# Substitutions in a minibinder against antibiotic biosynthesis monooxygenase

The target is an antibiotic biosynthesis monooxygenase, or possibly one domain of it: MYAFTQDVPIDAAFYQRIIDGLGDDVPDGLISHLAFELPDGGLRYVDVWESEAHWDRFSEERLHPVVHPLLAELLGAAPPEPPRTELSAVDHWGATGRTRPVRAAGS

The starting design is a 69-residue minibinder: NASPEAQRATARFVQEMRPRLERAVRRGEPTKNAFAVIAREARRRGLDVDAVQWEGLGELSKIPAEVAQ

Predicted complex (target, then binder):
Amino acid sequence: MYAFTQDVPIDAAFYQRIIDGLGDDVPDGLISHLAFELPDGGLRYVDVWESEAHWDRFSEERLHPVVHPLLAELLGAAPPEPPRTELSAVDHWGATGRTRPVRAAGS
Amino acid sequence: NASPEAQRATARFVQEMRPRLERAVRRGEPTKNAFAVIAREARRRGLDVDAVQWEGLGELSKIPAEVAQ
Repeated sequence: MYAFTQDVPIDAAFYQRIIDGLGDDVPDGLISHLAFELPDGGLRYVDVWESEAHWDRFSEERLHPVVHPLLAELLGAAPPEPPRTELSAVDHWGATGRTRPVRAAGS
Repeated sequence: NASPEAQRATARFVQEMRPRLERAVRRGEPTKNAFAVIAREARRRGLDVDAVQWEGLGELSKIPAEVAQ
């Protein structure tokens, strides 16, 4: 399980342009993606993925091809994305139950 | 560079450049043209251009839609 937060200095309208470009297919390996508006502006993502490799593949193959042209339109450049803060996942519950075992394999 | 002083210098510079962003929005001009000038000036002052671009994008998102026309 690969979990992180990432603060991105964009608004919900720009976020929607990214989402529109990604389309409706749920990324392979995505467990949870939450995006929150921060009080002082910008968004906070909270992401949980099956593995860092799933995130890396989605990021390179789907996210960057959508985001980089949008940034180039607004900025004339595609600066490196804001840093992620990795989290050590302890547990994860969804409306359909838990998606991560509490104990390691064999239990 | 993540030093607190560098972060404050970036924030002050982006606030200084905000009128240039507002002018681009008001005139309906491509914001990348304003960012090219901003990036050149940031580079001249020795600021972190990537940080300036991200913080400038954040500042752009705060400009009200009524300023656009």

The site combines a target helix bearing Leu71, Leu74 and Leu75, a proline-rich loop from Pro79 to Pro83, and the segment around Pro9 and Asp11. From binder helix 2, Thr31, Lys32 and Phe35 meet the Leu74–Leu75 pair. From helix 3, Asp50, Trp54, Leu57 and Ser61 spread across the site.

All structures here are computed, and every verdict on binding is a prediction from a modelled interface, not a measurement. Each variant is built from and compared with the reference, the best design so far.

## K62E

K62E ranks far worse than the starting design. Binder Lys62, in helix 3, has no stable contact with the target, yet the glutamate variant cannot be placed reliably. Repulsion from target Asp40 is conceivable, but the contacts do not explain the result.

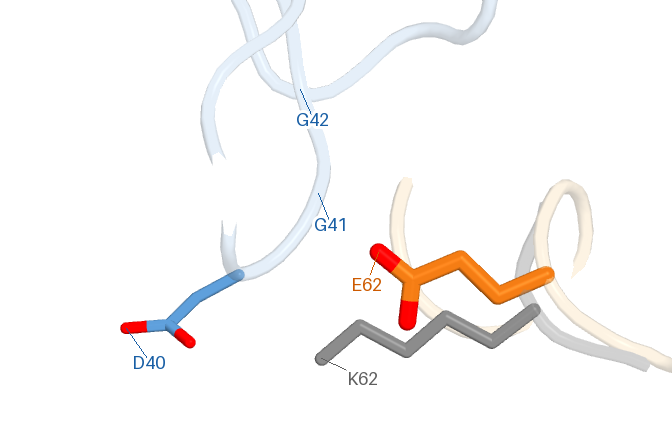
K62E laid onto the reference pose near target Asp40, Gly41 and Gly42, with the old side chain gray, the new one orange and target residues blue. Only one of the repeated predictions is pictured each time, with dashes for its possible hydrogen bonds; some don't hold up in repeat predictions, and the text doesn't count them.

## F35V

With F35V, predicted affinity falls sharply. Valine still meets target Leu75, as phenylalanine does, but binder Thr31 loses its hydrogen bond to the target Leu74 backbone. The larger ring may help seat helix 2 at a suitable distance.

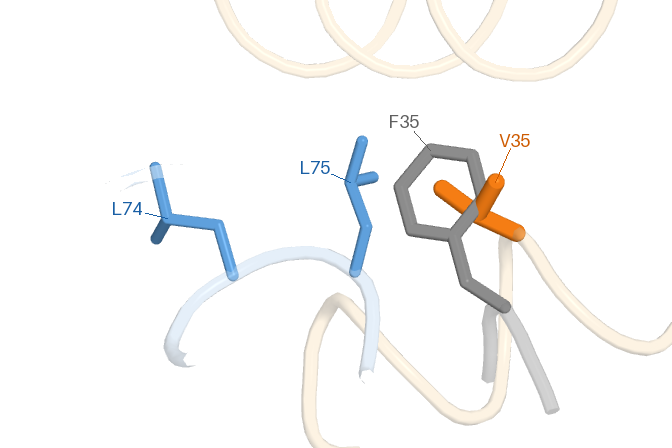
F35V beside target Leu74 and Leu75.

## E16Q/K32P/Q53L

E16Q/K32P/Q53L ranks better and becomes the reference. Binder Pro32 gives up lysine's backbone hydrogen bond with target Leu74 but lies against Leu74, Leu75 and Gly76. Leu53 rests on target Pro79, which glutamine only grazes, and binder Trp54 gains contact with target Val8. Position 16, in helix 1, stays out of the interface. Closer nonpolar packing is a plausible cause, although no single substitution can be credited.

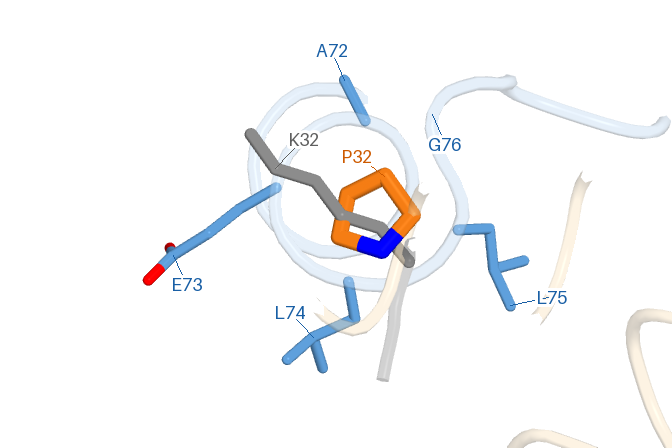
K32P beside target Leu74, Leu75 and Gly76.

## P32I/W54Q/E55L

Under P32I/W54Q/E55L, the modelled interface deteriorates severely, and no dependable binding mode emerges. In the reference, binder Trp54 touches target Val8, Pro9, Leu71, Pro79, Glu81 and Pro82 and hydrogen bonds to the Pro80 backbone, whereas Glu55 merely brushes Pro9. Exchanging so broad a ring for polar glutamine is the likeliest cause, but the three effects cannot be separated.

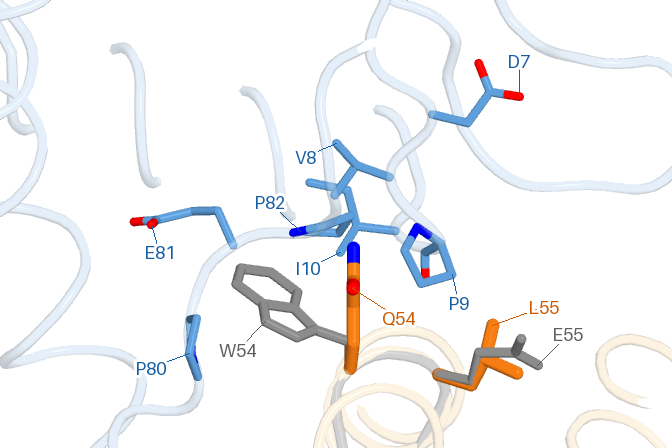
W54Q and E55L laid onto the reference pose near target Val8, Pro9, Pro80 and Pro82.

## D50W

D50W ranks worse. Aspartate and tryptophan both lie against target Pro79 and Pro80, so the added bulk finds no new partner. The contacts leave the decline unexplained.

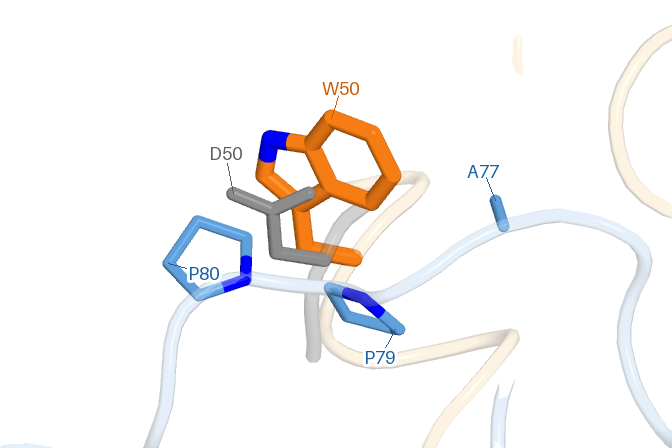
D50W beside target Ala77, Pro79 and Pro80.

## K62Y

Predicted affinity falls steeply with K62Y. Unlike lysine, tyrosine engages the target, touching Gly41 and hydrogen bonding to the Gly42 backbone. Meanwhile, binder Pro32 loses target Leu75 and binder Trp54 loses target Val8. The new peripheral contacts may come at the cost of shifting the binder on its main site.

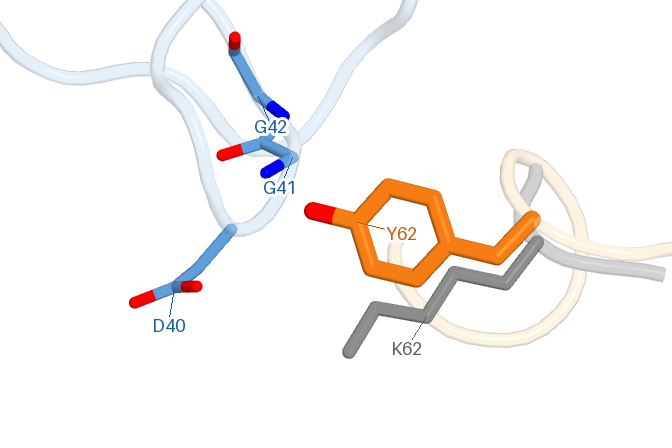
K62Y near target Asp40, Gly41 and Gly42, with the old binder laid onto the new pose.

## A11R/T31V/S61Q

A11R/T31V/S61Q ranks about level with the reference, which is retained. Binder Ser61 hardly reaches target Asp11, whereas Gln61 contacts Ile10 and Asp11 and hydrogen bonds to the latter's backbone. However, Val31 lacks threonine's hydroxyl and loses the hydrogen bond to target Leu74, while binder Pro32 and Leu57 shed some packing. Arg11 on the binder, like the alanine before it, makes no lasting contact. Gains and losses may cancel.

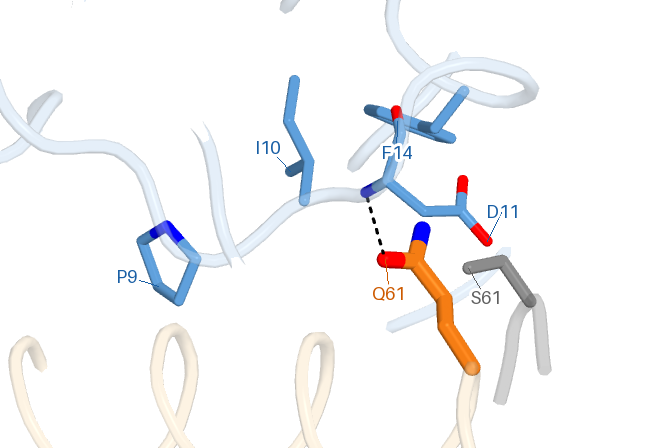
S61Q beside target Ile10, Asp11 and Phe14.

## P32R

P32R leaves predicted affinity essentially unchanged, and proline stays. Arginine behaves like the original lysine, forming a backbone hydrogen bond with target Leu74 and resting on Leu75; binder Ser61 also settles against target Asp11. Proline has no backbone NH to donate, so its wider packing and this hydrogen bond appear to be comparable alternatives.

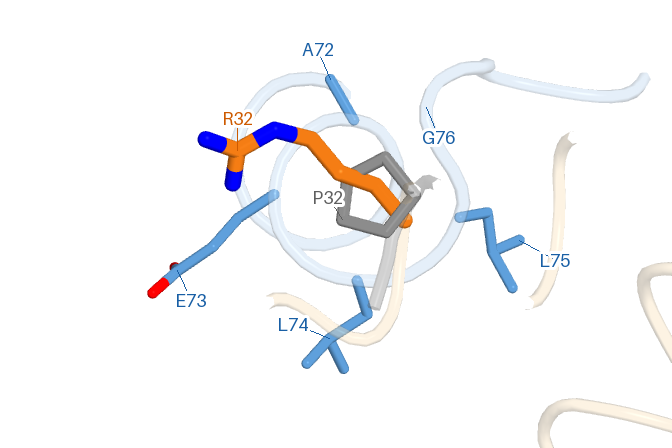
P32R beside target Leu74, Leu75 and Gly76.

## L53Y/L57W/S61I

The L53Y/L57W/S61I variant ranks far worse, and its position on the target becomes uncertain. In the reference, binder Leu53 meets target Pro79, and Leu57 fits against target Phe14, Leu74 and Leu75. Two aromatic rings may overfill these spaces, although Ile61 could also contribute.

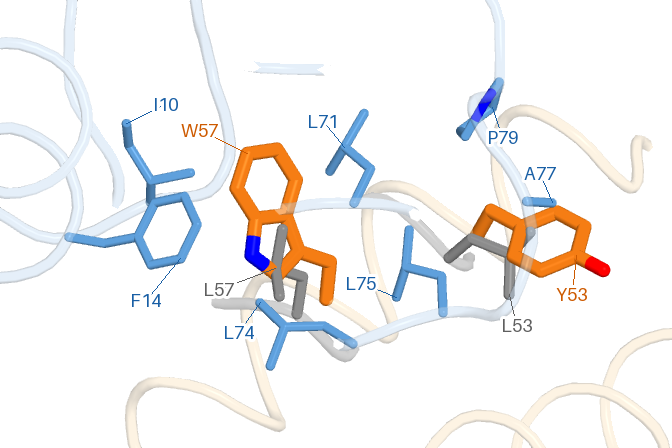
L57W and L53Y among target Phe14, Leu74, Leu75 and Pro79.

## W54Y

With W54Y, the modelled interface deteriorates greatly. Tyrosine keeps target Pro9, Pro79 and Pro82 and hydrogen bonds to the backbones of both Pro79 and Pro80, but it loses Val8, Leu71 and Glu81. An extra hydrogen bond apparently cannot replace the surface covered by tryptophan's fused rings.

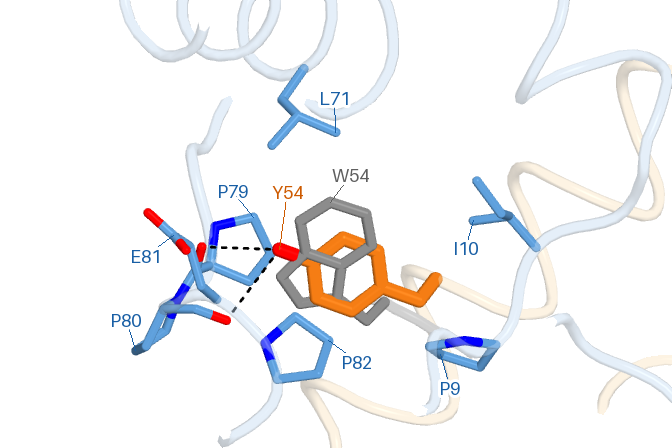
W54Y among target Pro9, Leu71, Pro79, Pro80 and Pro82.

## W54V

W54V brings a large fall in predicted affinity, with no trustworthy arrangement of the complex. Valine is hydrophobic, but it has no side-chain donor for target Pro80 and is probably too short to bridge Pro9, Leu71 and the proline-rich loop.

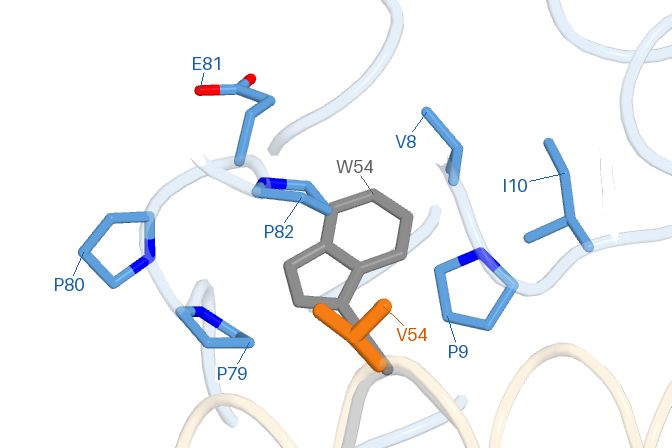
W54V laid onto the reference pose near target Val8, Pro9, Pro79 and Pro82.

## T31Y

T31Y ranks about the same and is not carried forward. Tyrosine replaces threonine's hydrogen bond to target Leu74 with packing against that residue, which binder Phe35 now touches too. Here one kind of contact seems able to stand in for the other.

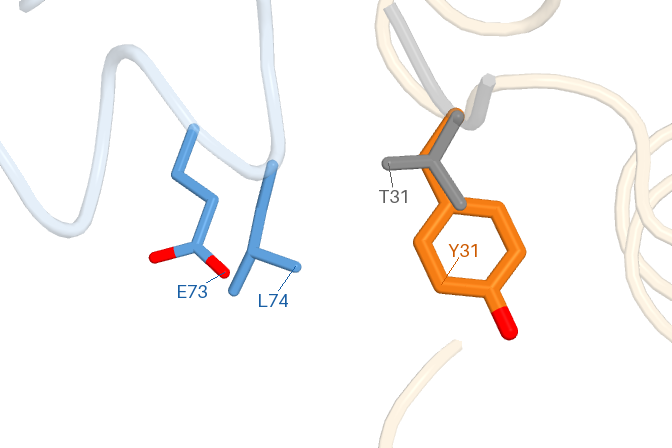
T31Y beside target Glu73 and Leu74.

## W54F

W54F ranks far worse, and the binder finds no convincing placement. Phenylalanine is aromatic, but smaller than tryptophan and without a ring NH to offer target Pro80. Together with tyrosine and valine, it suggests that this pocket needs the size and shape of the indole, perhaps along with its hydrogen bond.

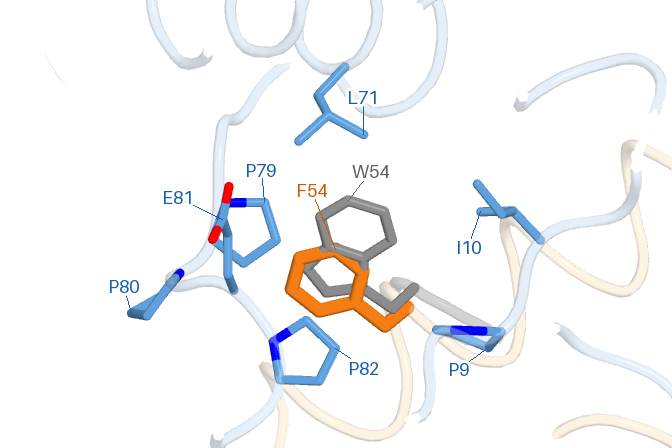
W54F among target Pro9, Leu71, Pro80 and Pro82.

## T31W/L53A/S61M

Predicted affinity falls a long way with T31W/L53A/S61M. Binder Trp31 trades the hydrogen bond to target Leu74 for packing, and Met61 reaches target Ile10, Asp11 and Phe14. Ala53, however, only skims target Leu75 and Pro79. Losing leucine's cover of Pro79 may outweigh the new contacts, but this variant does not isolate that effect.

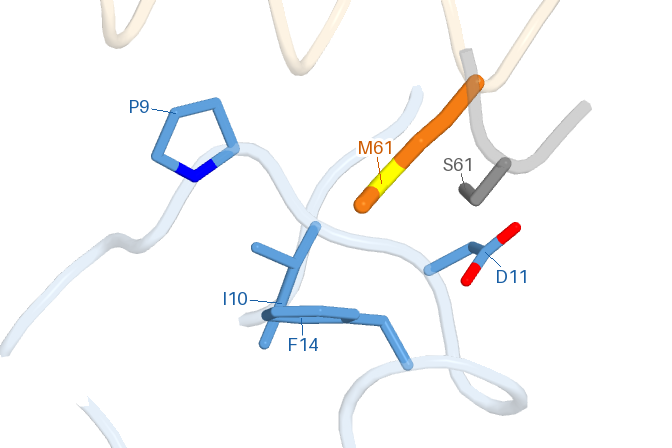
S61M beside target Ile10, Asp11 and Phe14.

## P64Q

With P64Q, the modelled interface improves, and this variant becomes the reference. Pro64 has no persistent target contact and glutamine only grazes target Leu74, but binder Leu60 now packs against that leucine. Proline interrupts helical hydrogen bonding, so replacing it may let helix 3 settle and bring Leu60, a turn away, into place.

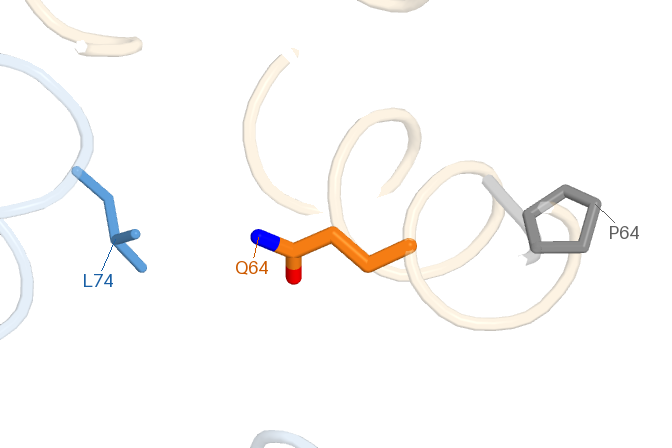
P64Q near target Leu74, with the old binder laid onto the new pose.

## S61L

Predicted affinity rises sharply with S61L, which is carried forward. In the Gln64 reference, binder Ser61 hydrogen bonds to target Asp11. Leucine gives up that bond and packs against Ile10, Asp11 and Phe14, while binder Trp54 loses a contact with Ile10. Covering this largely nonpolar patch with a helix-favoring side chain probably outweighs both losses. Methionine reaches the same residues, but like glutamine and isoleucine it appears only alongside other substitutions, which could mask a benefit.

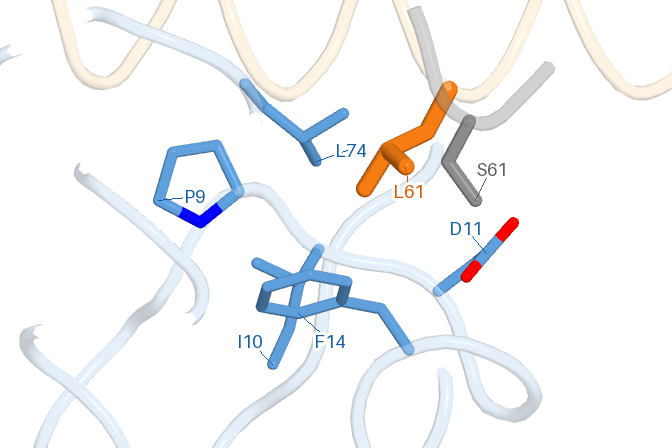
S61L beside target Ile10, Asp11 and Phe14.

## P32K/D50W/L57I

P32K/D50W/L57I ranks far worse than the Leu61 reference. Binder Lys32 restores the backbone hydrogen bond with target Leu74, and Trp50 keeps aspartate's partners. Ile57 holds target Leu75 but loses Leu74; binder Leu53 and Leu60 also come away from target Pro79 and Leu74, respectively. D50W is unfavorable alone in an earlier reference, and β-branched isoleucine may further disturb the fit of helix 3, but their shares are unknown.

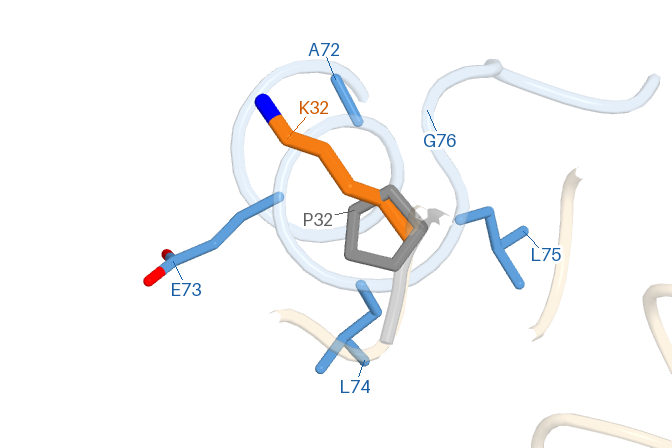
P32K beside target Leu74, Leu75 and Gly76.

## The final design: E16Q/K32P/Q53L/S61L/P64Q

The best design ranks far better than the start and has a confidently predicted interface: NASPEAQRATARFVQQMRPRLERAVRRGEPTPNAFAVIAREARRRGLDVDAVLWEGLGELLKIQAEVAQ

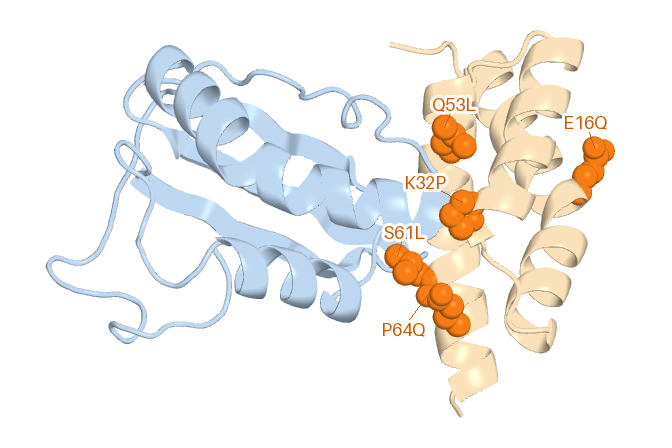
The final complex, with the target pale blue, the binder pale orange and the side chains that differ from the start as orange spheres.

## What this target wants from a binder

The predictions favor a largely hydrophobic face on binder helix 3, centered on Trp54, which bridges target Pro9, Leu71 and the proline-rich loop and hydrogen bonds to Pro80. Leucines surround it: Leu53 on target Pro79, Leu57 on Leu74 and Leu75, Leu60 on Leu74, and Leu61 on Ile10, Asp11 and Phe14. Binder Gly58 adds a backbone hydrogen bond with target Pro9, and glutamine is preferred to proline at position 64.

On helix 2, the predictions favor Phe35 over valine against target Leu75. Binder positions 31 and 32 are more permissive, accepting threonine or tyrosine, and proline or arginine, respectively.

The predictions argue against replacing Trp54, even with another aromatic residue, placing tryptophan at 50, or exchanging Lys62 for glutamate or tyrosine. Changing the size or branching of Leu53 and Leu57 also looks unfavorable, though that evidence comes only from combined substitutions. Overall, they favor well-fitted nonpolar packing over added bulk or extra hydrogen bonds.